# Point mutations in a helical minibinder against the ribonuclease VapC

The starting design is a 75-residue minibinder that rests two helices against the bacterial ribonuclease VapC. All structures and outcomes described here are computed, so statements about binding reflect the modelled interface and have not been tested by experiment.

Target sequence: MTVVVDASVVVAALVDAGSAGTWAEDLLQSEPLAAPHLMPVEAANIVRRAAIAGDISTDVAALAHMDLVTLPVELFPYEPFAPRVWELHRNLTAYEAWYVSLAEALGASLATLDGRLRRSSGPRCRFLAPANRPSRRPKAQ

Starting design: RTLEELIEYLSARMRRIEEAIVELQEELASGLASEEDIKRIFKSIKQLRELHARLFSRREELMEELEEERRRTGQ

Predicted complex (target, then binder):
């Protein structure tokens, strides 16, 4: 089943050493990936800002950018989704609406680390996100 | 995607990280790195090792799953 991935999930897979990175890596490899054409540019900019802020070293950022460029993701242009993007514009930025419209058209889930987007009204796609609460209950069986 | 394909992908990622660490270690060993470069190199190696450890742990889990799958299917 195809999954639409946003830039935050891709960057977590590439550079996050913690559980969000593990979750994102597993997701990127489990199913065919789709994204708007903007996604790689957004991801590159997130990596750039992280390096400038000192959150990751310049060497880590360079490797991440190389891995980003080779990531097998099917990229989609804006125009076919523009009508649905505009239906959503009251609740979502055009960036967010592009991802949502693509996911709806493909019948795919949208993977994101953005809790606000997941809780927004308007989208008709399902969302995928990591569990970010530490209180996990053991399975009873 | 198969467990073998996932394992191969993680291995390729780990190999690229290992190669990056080797290059940084060689730069340090050259004796030519400035004080600022030495600081950068240590930070880079630390972060690359953390990422490598994440990938290593995940690959071990997948290898165990693959062995279990093969025993259940007889393949």
């Amino acid at each position: 089943m195809t999954v639409v991935v946003d830039a935050s999930v891709v960057v977590a897979a590439l550079v996050d050493a913690g559980s969000a990175g593990t979750w994102a890596e597993d997701l990127l490899q489990s199913e065919p990936l789709a994204a708007p054409h903007l996604m790689p540019v957004e991801a590159a900019n997130i990596v750039r800002r992280a390096a400038i802020a000192g959150d990751i070293s310049t060497d880590v950022a360079a490797l991440a950018h190389m891995d980003l460029v080779t990531l097998p993701v099917e990229l989609f242009p804006y125009e076919p989704f523009a009508p649905r993007v505009w239906e959503l514009h009251r609740n979502l930025t055009a960036y967010e609406a592009w991802y949502v419209s693509l996911a709806e058209a493909l019948g795919a889930s949208l993977a994101t680390l953005d809790g606000r987007l997941r809780r927004s009204s308007g989208p008709r796609c399902r969302f995928l996100a990591p569990a970010n609460r530490p209180s996990r209950r053991p399975k009873a069986q | 995607r198969t467990l073998e394909e996932l394992i191969e992908y993680l291995s390729a990622r780990m190999r690229r990280i290992e190669e990056a660490i080797v290059e940084l270690q060689e730069e340090l060993a050259s004796g030519l790195a400035s004080e600022e470069d030495i600081k950068r190199i240590f930070k880079s190696i630390k972060q690359l090792r953390e990422l490598h450890a994440r990938l290593f742990s995940r690959r071990e889990e997948l290898m165990e799953e693959l062995e279990e799958e093969r025993r259940r299917t007889g393949q």

On the binder's first helix, Leu6, Tyr9 and Leu10 lie over target Glu25 and Gln29, while Arg13 and Arg16 pair with target Asp67. The second helix spans two regions of the target. Binder Arg40, Lys43, Ser44, Gln47 and Leu48 meet the stretch from Gly54 to Val60, where a target loop runs into a helix. Further along, binder Arg54, Leu55 and Arg58 face target residues between Ala12 and Asp26. Each variant is compared with the current lead, which is initially this design.

## Q47L

Q47L, in the second helix, lowers predicted affinity. Binder Gln47 hydrogen-bonds to the backbone of target Asp55 and Ser57 and rests against Ile56, whereas leucine contacts only target Val60. The first helix also shifts its contacts away from target Gln29. A nonpolar side chain cannot satisfy the loop's backbone groups, which probably accounts for the loss.

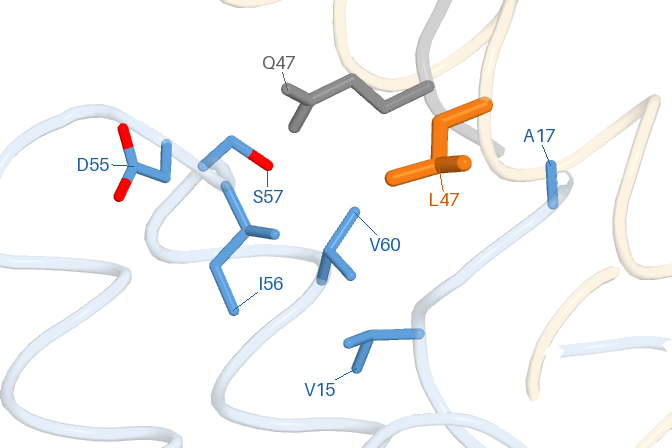
Q47L, with the old side chain in gray, the new one in orange, and target residues including Asp55, Ile56, Ser57 and Val60 in blue. These views use one predicted model apiece and draw its polar contacts as dashes; the description keeps to bonds found in a majority of the models.

## R54Y

With R54Y, the design is far less likely to bind, by the model. Binder Arg54 hydrogen-bonds to the backbone of target Ala12, Ala13, Asp16 and Gly21 and forms a salt bridge with Glu25. The tyrosine variant cannot be placed reliably on the target. A rigid, neutral ring presumably matches neither the shape nor the polarity of this site.

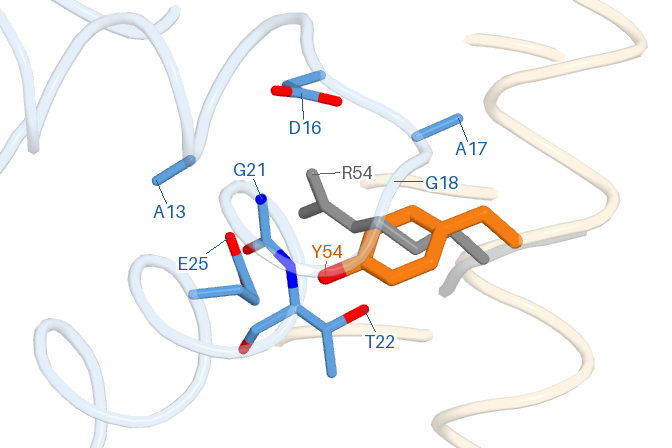
R54Y beside target Ala13, Asp16, Ala17, Gly21 and Glu25.

## R16E

The charge reversal R16E, in the first helix, is predicted to be harmless, though it brings no gain and is not kept. The salt bridge to target Asp67 disappears, and the glutamate lies against target Leu63 with its negative charge near that aspartate. Tolerance of this arrangement suggests that the original ion pair contributes little.

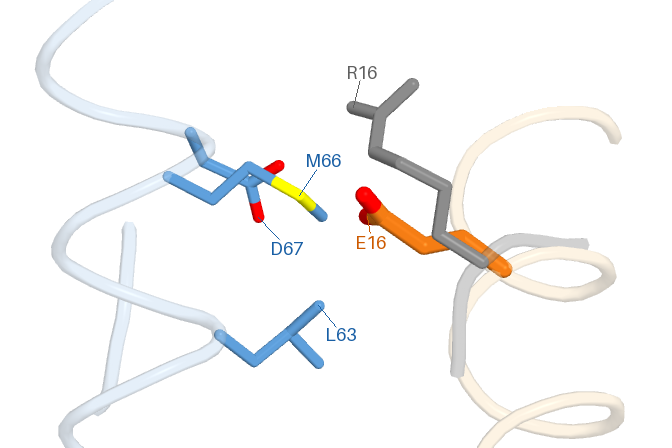
R16E with target Leu63, Met66 and Asp67.

## S44Q

S44Q is expected to hurt binding severely. Binder Ser44 sits close against target Asp59 and hydrogen-bonds to both it and Ser57. With glutamine, no dependable complex is obtained, so the new contacts are unknown. A likely explanation is that the second helix approaches too closely here to accommodate a longer side chain.

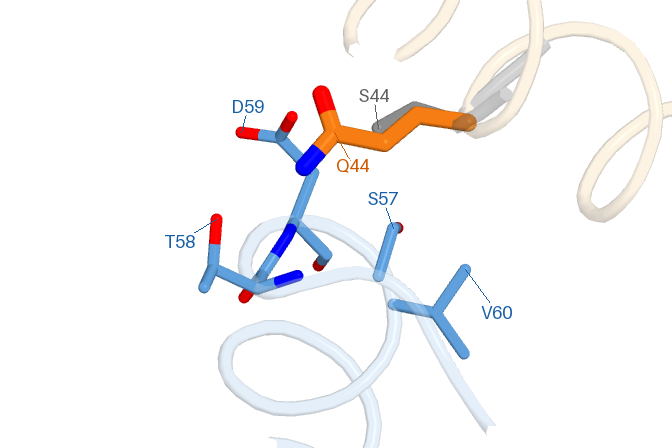
S44Q, laid onto the earlier design's pose, near target Ser57, Thr58, Asp59 and Val60.

## R58N

Predicted affinity is lower with R58N. Binder Arg58 lies against target Asp26 and forms a salt bridge with it. Asparagine substitutes a neutral hydrogen bond and touches target Glu25, which binder Leu10 no longer does. The cost could come from the lost charge or the shorter reach, and this variant cannot separate the two.

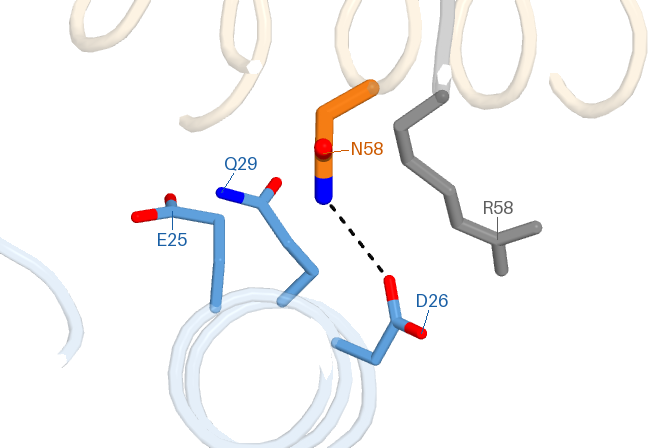
R58N facing target Glu25, Asp26 and Gln29.

## L48F

L48F raises predicted affinity, and this variant becomes the current lead. Binder Leu48 reaches only target Val60, but phenylalanine covers Asp59, Val60 and Leu63 along the same target helix. The broader ring probably buries more nonpolar surface, a common way to strengthen an interface without adding polar groups that need partners.

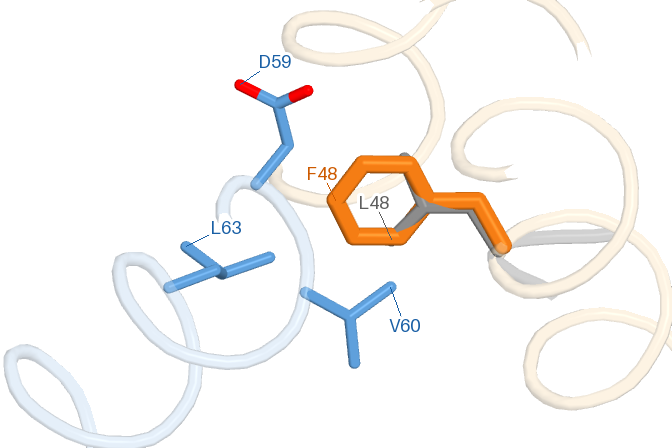
L48F against target Asp59, Val60 and Leu63.

## S44Y

Made on the lead that now carries Phe48, S44Y is predicted to be very harmful. The serine that bonds to target Ser57 and Asp59 is gone, and the model finds no trustworthy binding arrangement. Tyrosine and glutamine can both form hydrogen bonds, so their shared result points to size as the constraint.

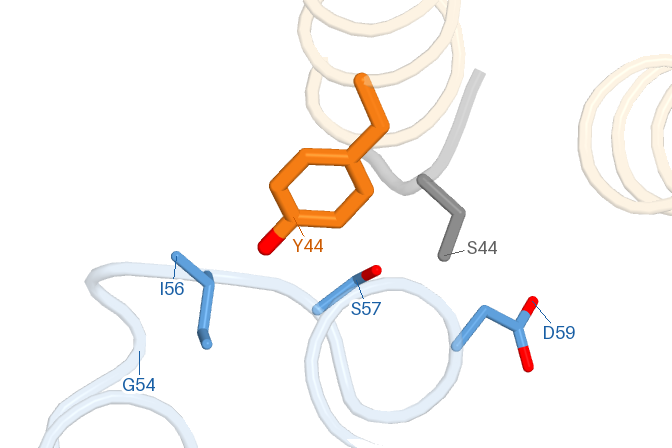
S44Y near target Gly54, Ile56, Ser57 and Asp59.

## L51A

By the model, L51A makes the design less likely to bind. Binder Leu51 only grazes target residues Leu14 to Ala17, and alanine keeps no consistent contact. One helical turn away, however, binder Arg54 loses its hydrogen bonds to the backbone of target Ala12 and Ala13. The leucine may therefore matter indirectly, by filling the space that holds the arginine in position.

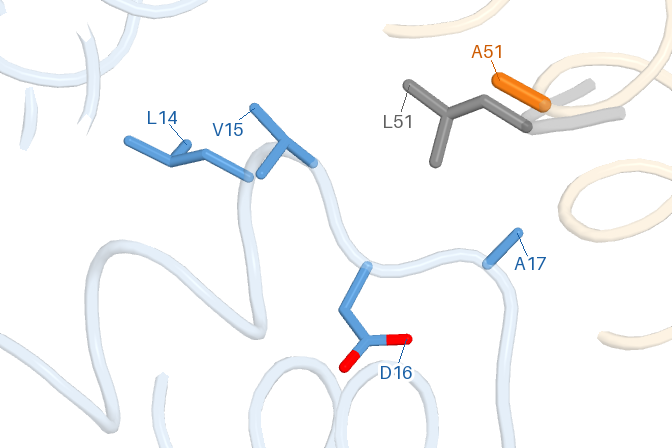
L51A alongside target Leu14, Val15, Asp16 and Ala17.

## R54M

R54M is expected to hurt. Methionine leans on target Glu25 but supplies neither the salt bridge nor the backbone hydrogen bonds of arginine. Binder Arg13 and Arg16 pick up contacts elsewhere, apparently without making up for the missing polar network.

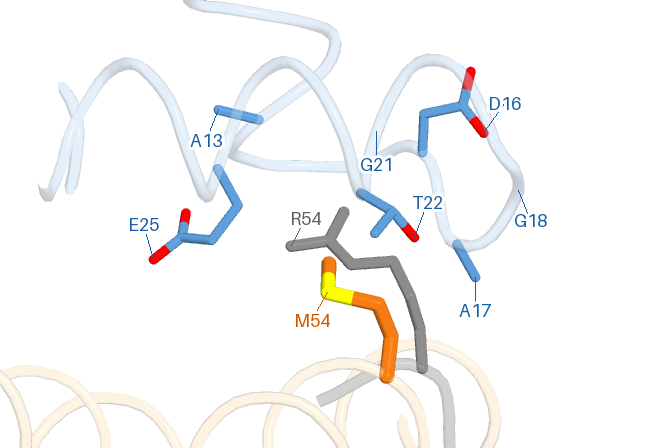
R54M among target Ala13, Asp16, Ala17, Gly21 and Glu25.

## F48N

Predicted affinity falls sharply with F48N. Where the binder's ring covers target Asp59, Val60 and Leu63, the small polar amide scarcely reaches the latter two. Together with L48F, this suggests that the patch rewards hydrophobic bulk.

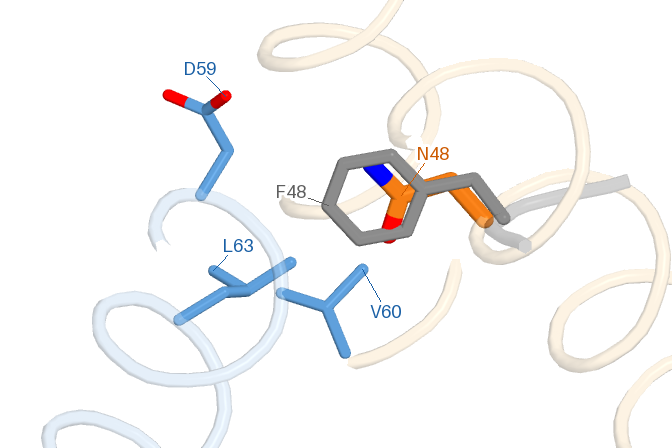
F48N opposite target Asp59, Val60 and Leu63.

## E50Q

E50Q leaves predicted affinity essentially unchanged and is not carried forward. Glutamate and glutamine at this binder position both make only glancing contact with target Ala17, so the charge seems to have little role in the interface.

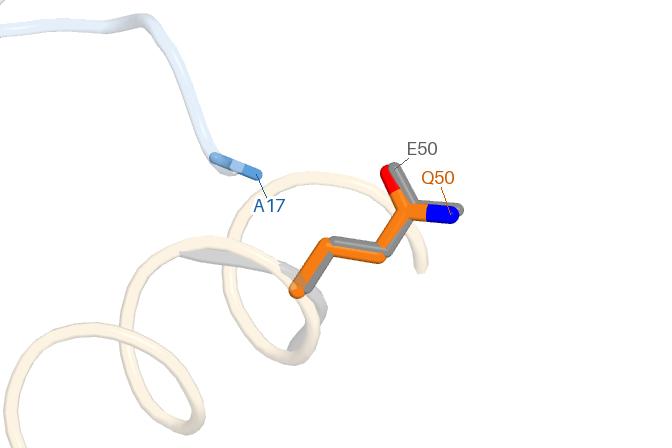
E50Q next to target Ala17.

## Y9M

In the first helix, Y9M is predicted to be harmless, and the current lead stands. Binder Tyr9 touches and hydrogen-bonds to target Glu25 and Gln29 in this lead. Methionine retains only the packing against Gln29, while binder Leu55 gains contact with target Glu25. The tyrosine's hydrogen bonds appear dispensable, perhaps because water can replace them.

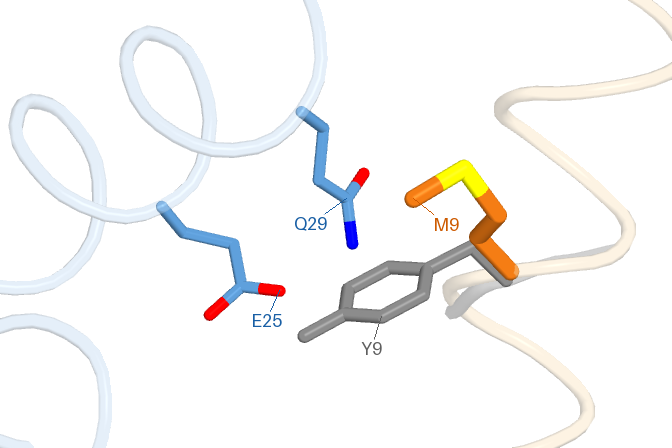
Y9M with target Glu25 and Gln29.

## L10M

The L10M variant is about as likely to bind as the current lead, by the model, and is not adopted. Either binder side chain rests on target Glu25, consistent with an exchange between nonpolar residues of similar size.

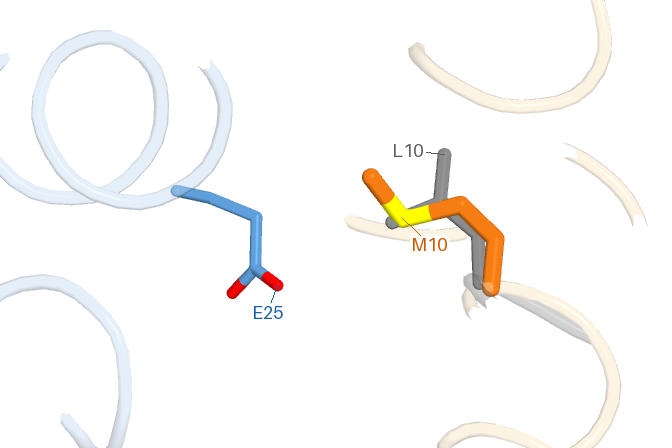
L10M beside target Glu25.

## R54N

R54N gives much lower predicted affinity. Asparagine hydrogen-bonds to the backbone of target Ala17 and to Thr22, but the arginine's backbone bonds and its salt bridge to target Glu25 are lost. Since nonpolar methionine costs less, a long, flexible side chain seems to matter here in addition to hydrogen bonding.

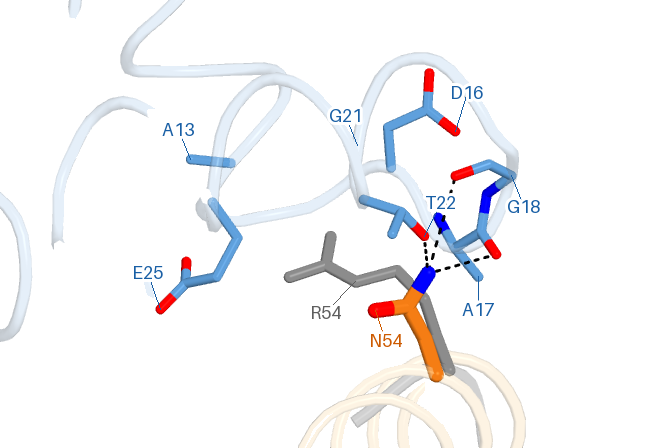
R54N near target Ala13, Asp16, Ala17, Thr22 and Glu25.

## R54K

R54K, which preserves the positive charge, is predicted to be harmful. Lysine keeps the salt bridge to target Glu25 and the backbone bonds to Ala13 and Asp16, but loses those to Ala12 and Gly21. Its single amino group probably cannot span as many carbonyl oxygens as the broad guanidinium group of arginine.

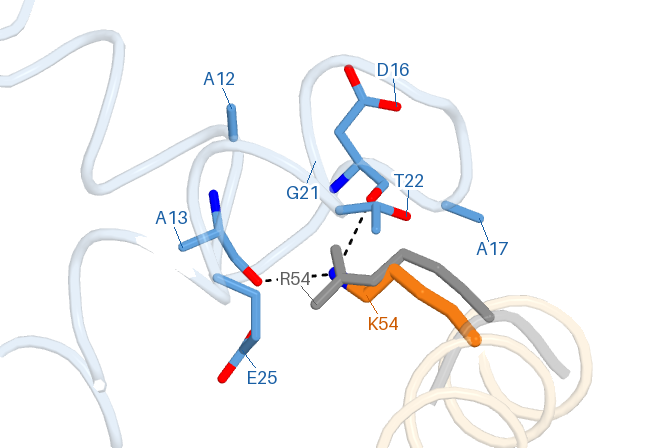
R54K with target Ala12, Ala13, Asp16, Gly21 and Glu25.

## R58Q

R58Q is expected to help, and it joins L48F in the current lead. Glutamine trades the salt bridge with target Asp26 for a hydrogen bond, bonds to the backbone of Thr22, and lies against Thr22 and Glu25. Elsewhere, binder Leu10 gains contact with target Gln29 as binder Tyr9 loses its bond to it, and binder Arg13 gains contacts with target Leu14 and Asp67.

Charge is evidently not required at binder position 58. Glutamine is one methylene longer than asparagine and may do better because it reaches target Thr22, although the two mutations are made on different leads.

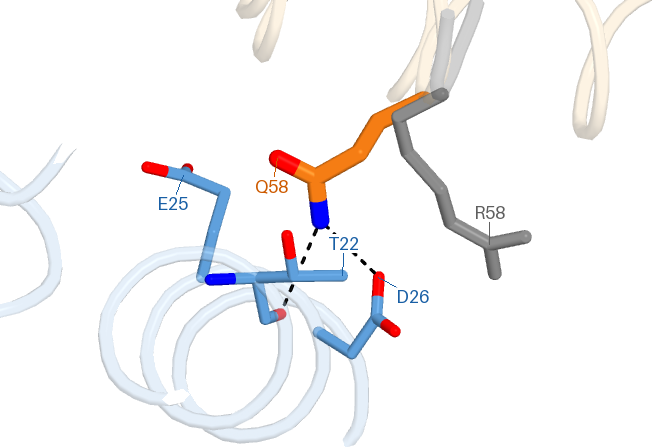
R58Q facing target Thr22, Glu25 and Asp26.

## L48F/R58Q and what the target favors

The best design of the series is L48F/R58Q. Its interface is modelled with confidence, and its predicted affinity is far higher than that of the starting design.

Final design: RTLEELIEYLSARMRRIEEAIVELQEELASGLASEEDIKRIFKSIKQFRELHARLFSQREELMEELEEERRRTGQ

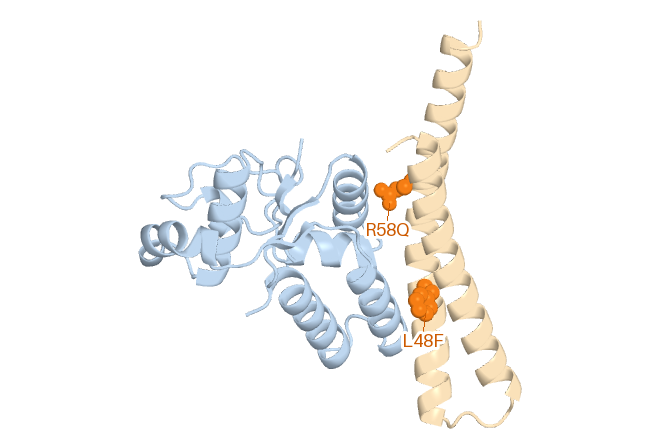
The whole final complex, with the target in pale blue, the binder in pale orange and the L48F/R58Q side chains as orange spheres.

In these predictions, the binder's second helix carries the interface. The mutations tried at first-helix positions 9, 10 and 16 make little difference, as does the one at peripheral position 50.

The predictions favor arginine at binder position 54, where it engages both the target backbone and Glu25, with leucine at binder position 51 as its likely support. They favor a small hydrogen-bonding serine at 44 and a large hydrophobic ring at 48 to cover target Val60 and Leu63. Glutamine is preferred at binder positions 47 and 58, in each case reaching the target's backbone. The changes to avoid are bulk at 44, a nonpolar residue at 47, short side chains at 48, 51 or 58, and replacement of Arg54, even by lysine.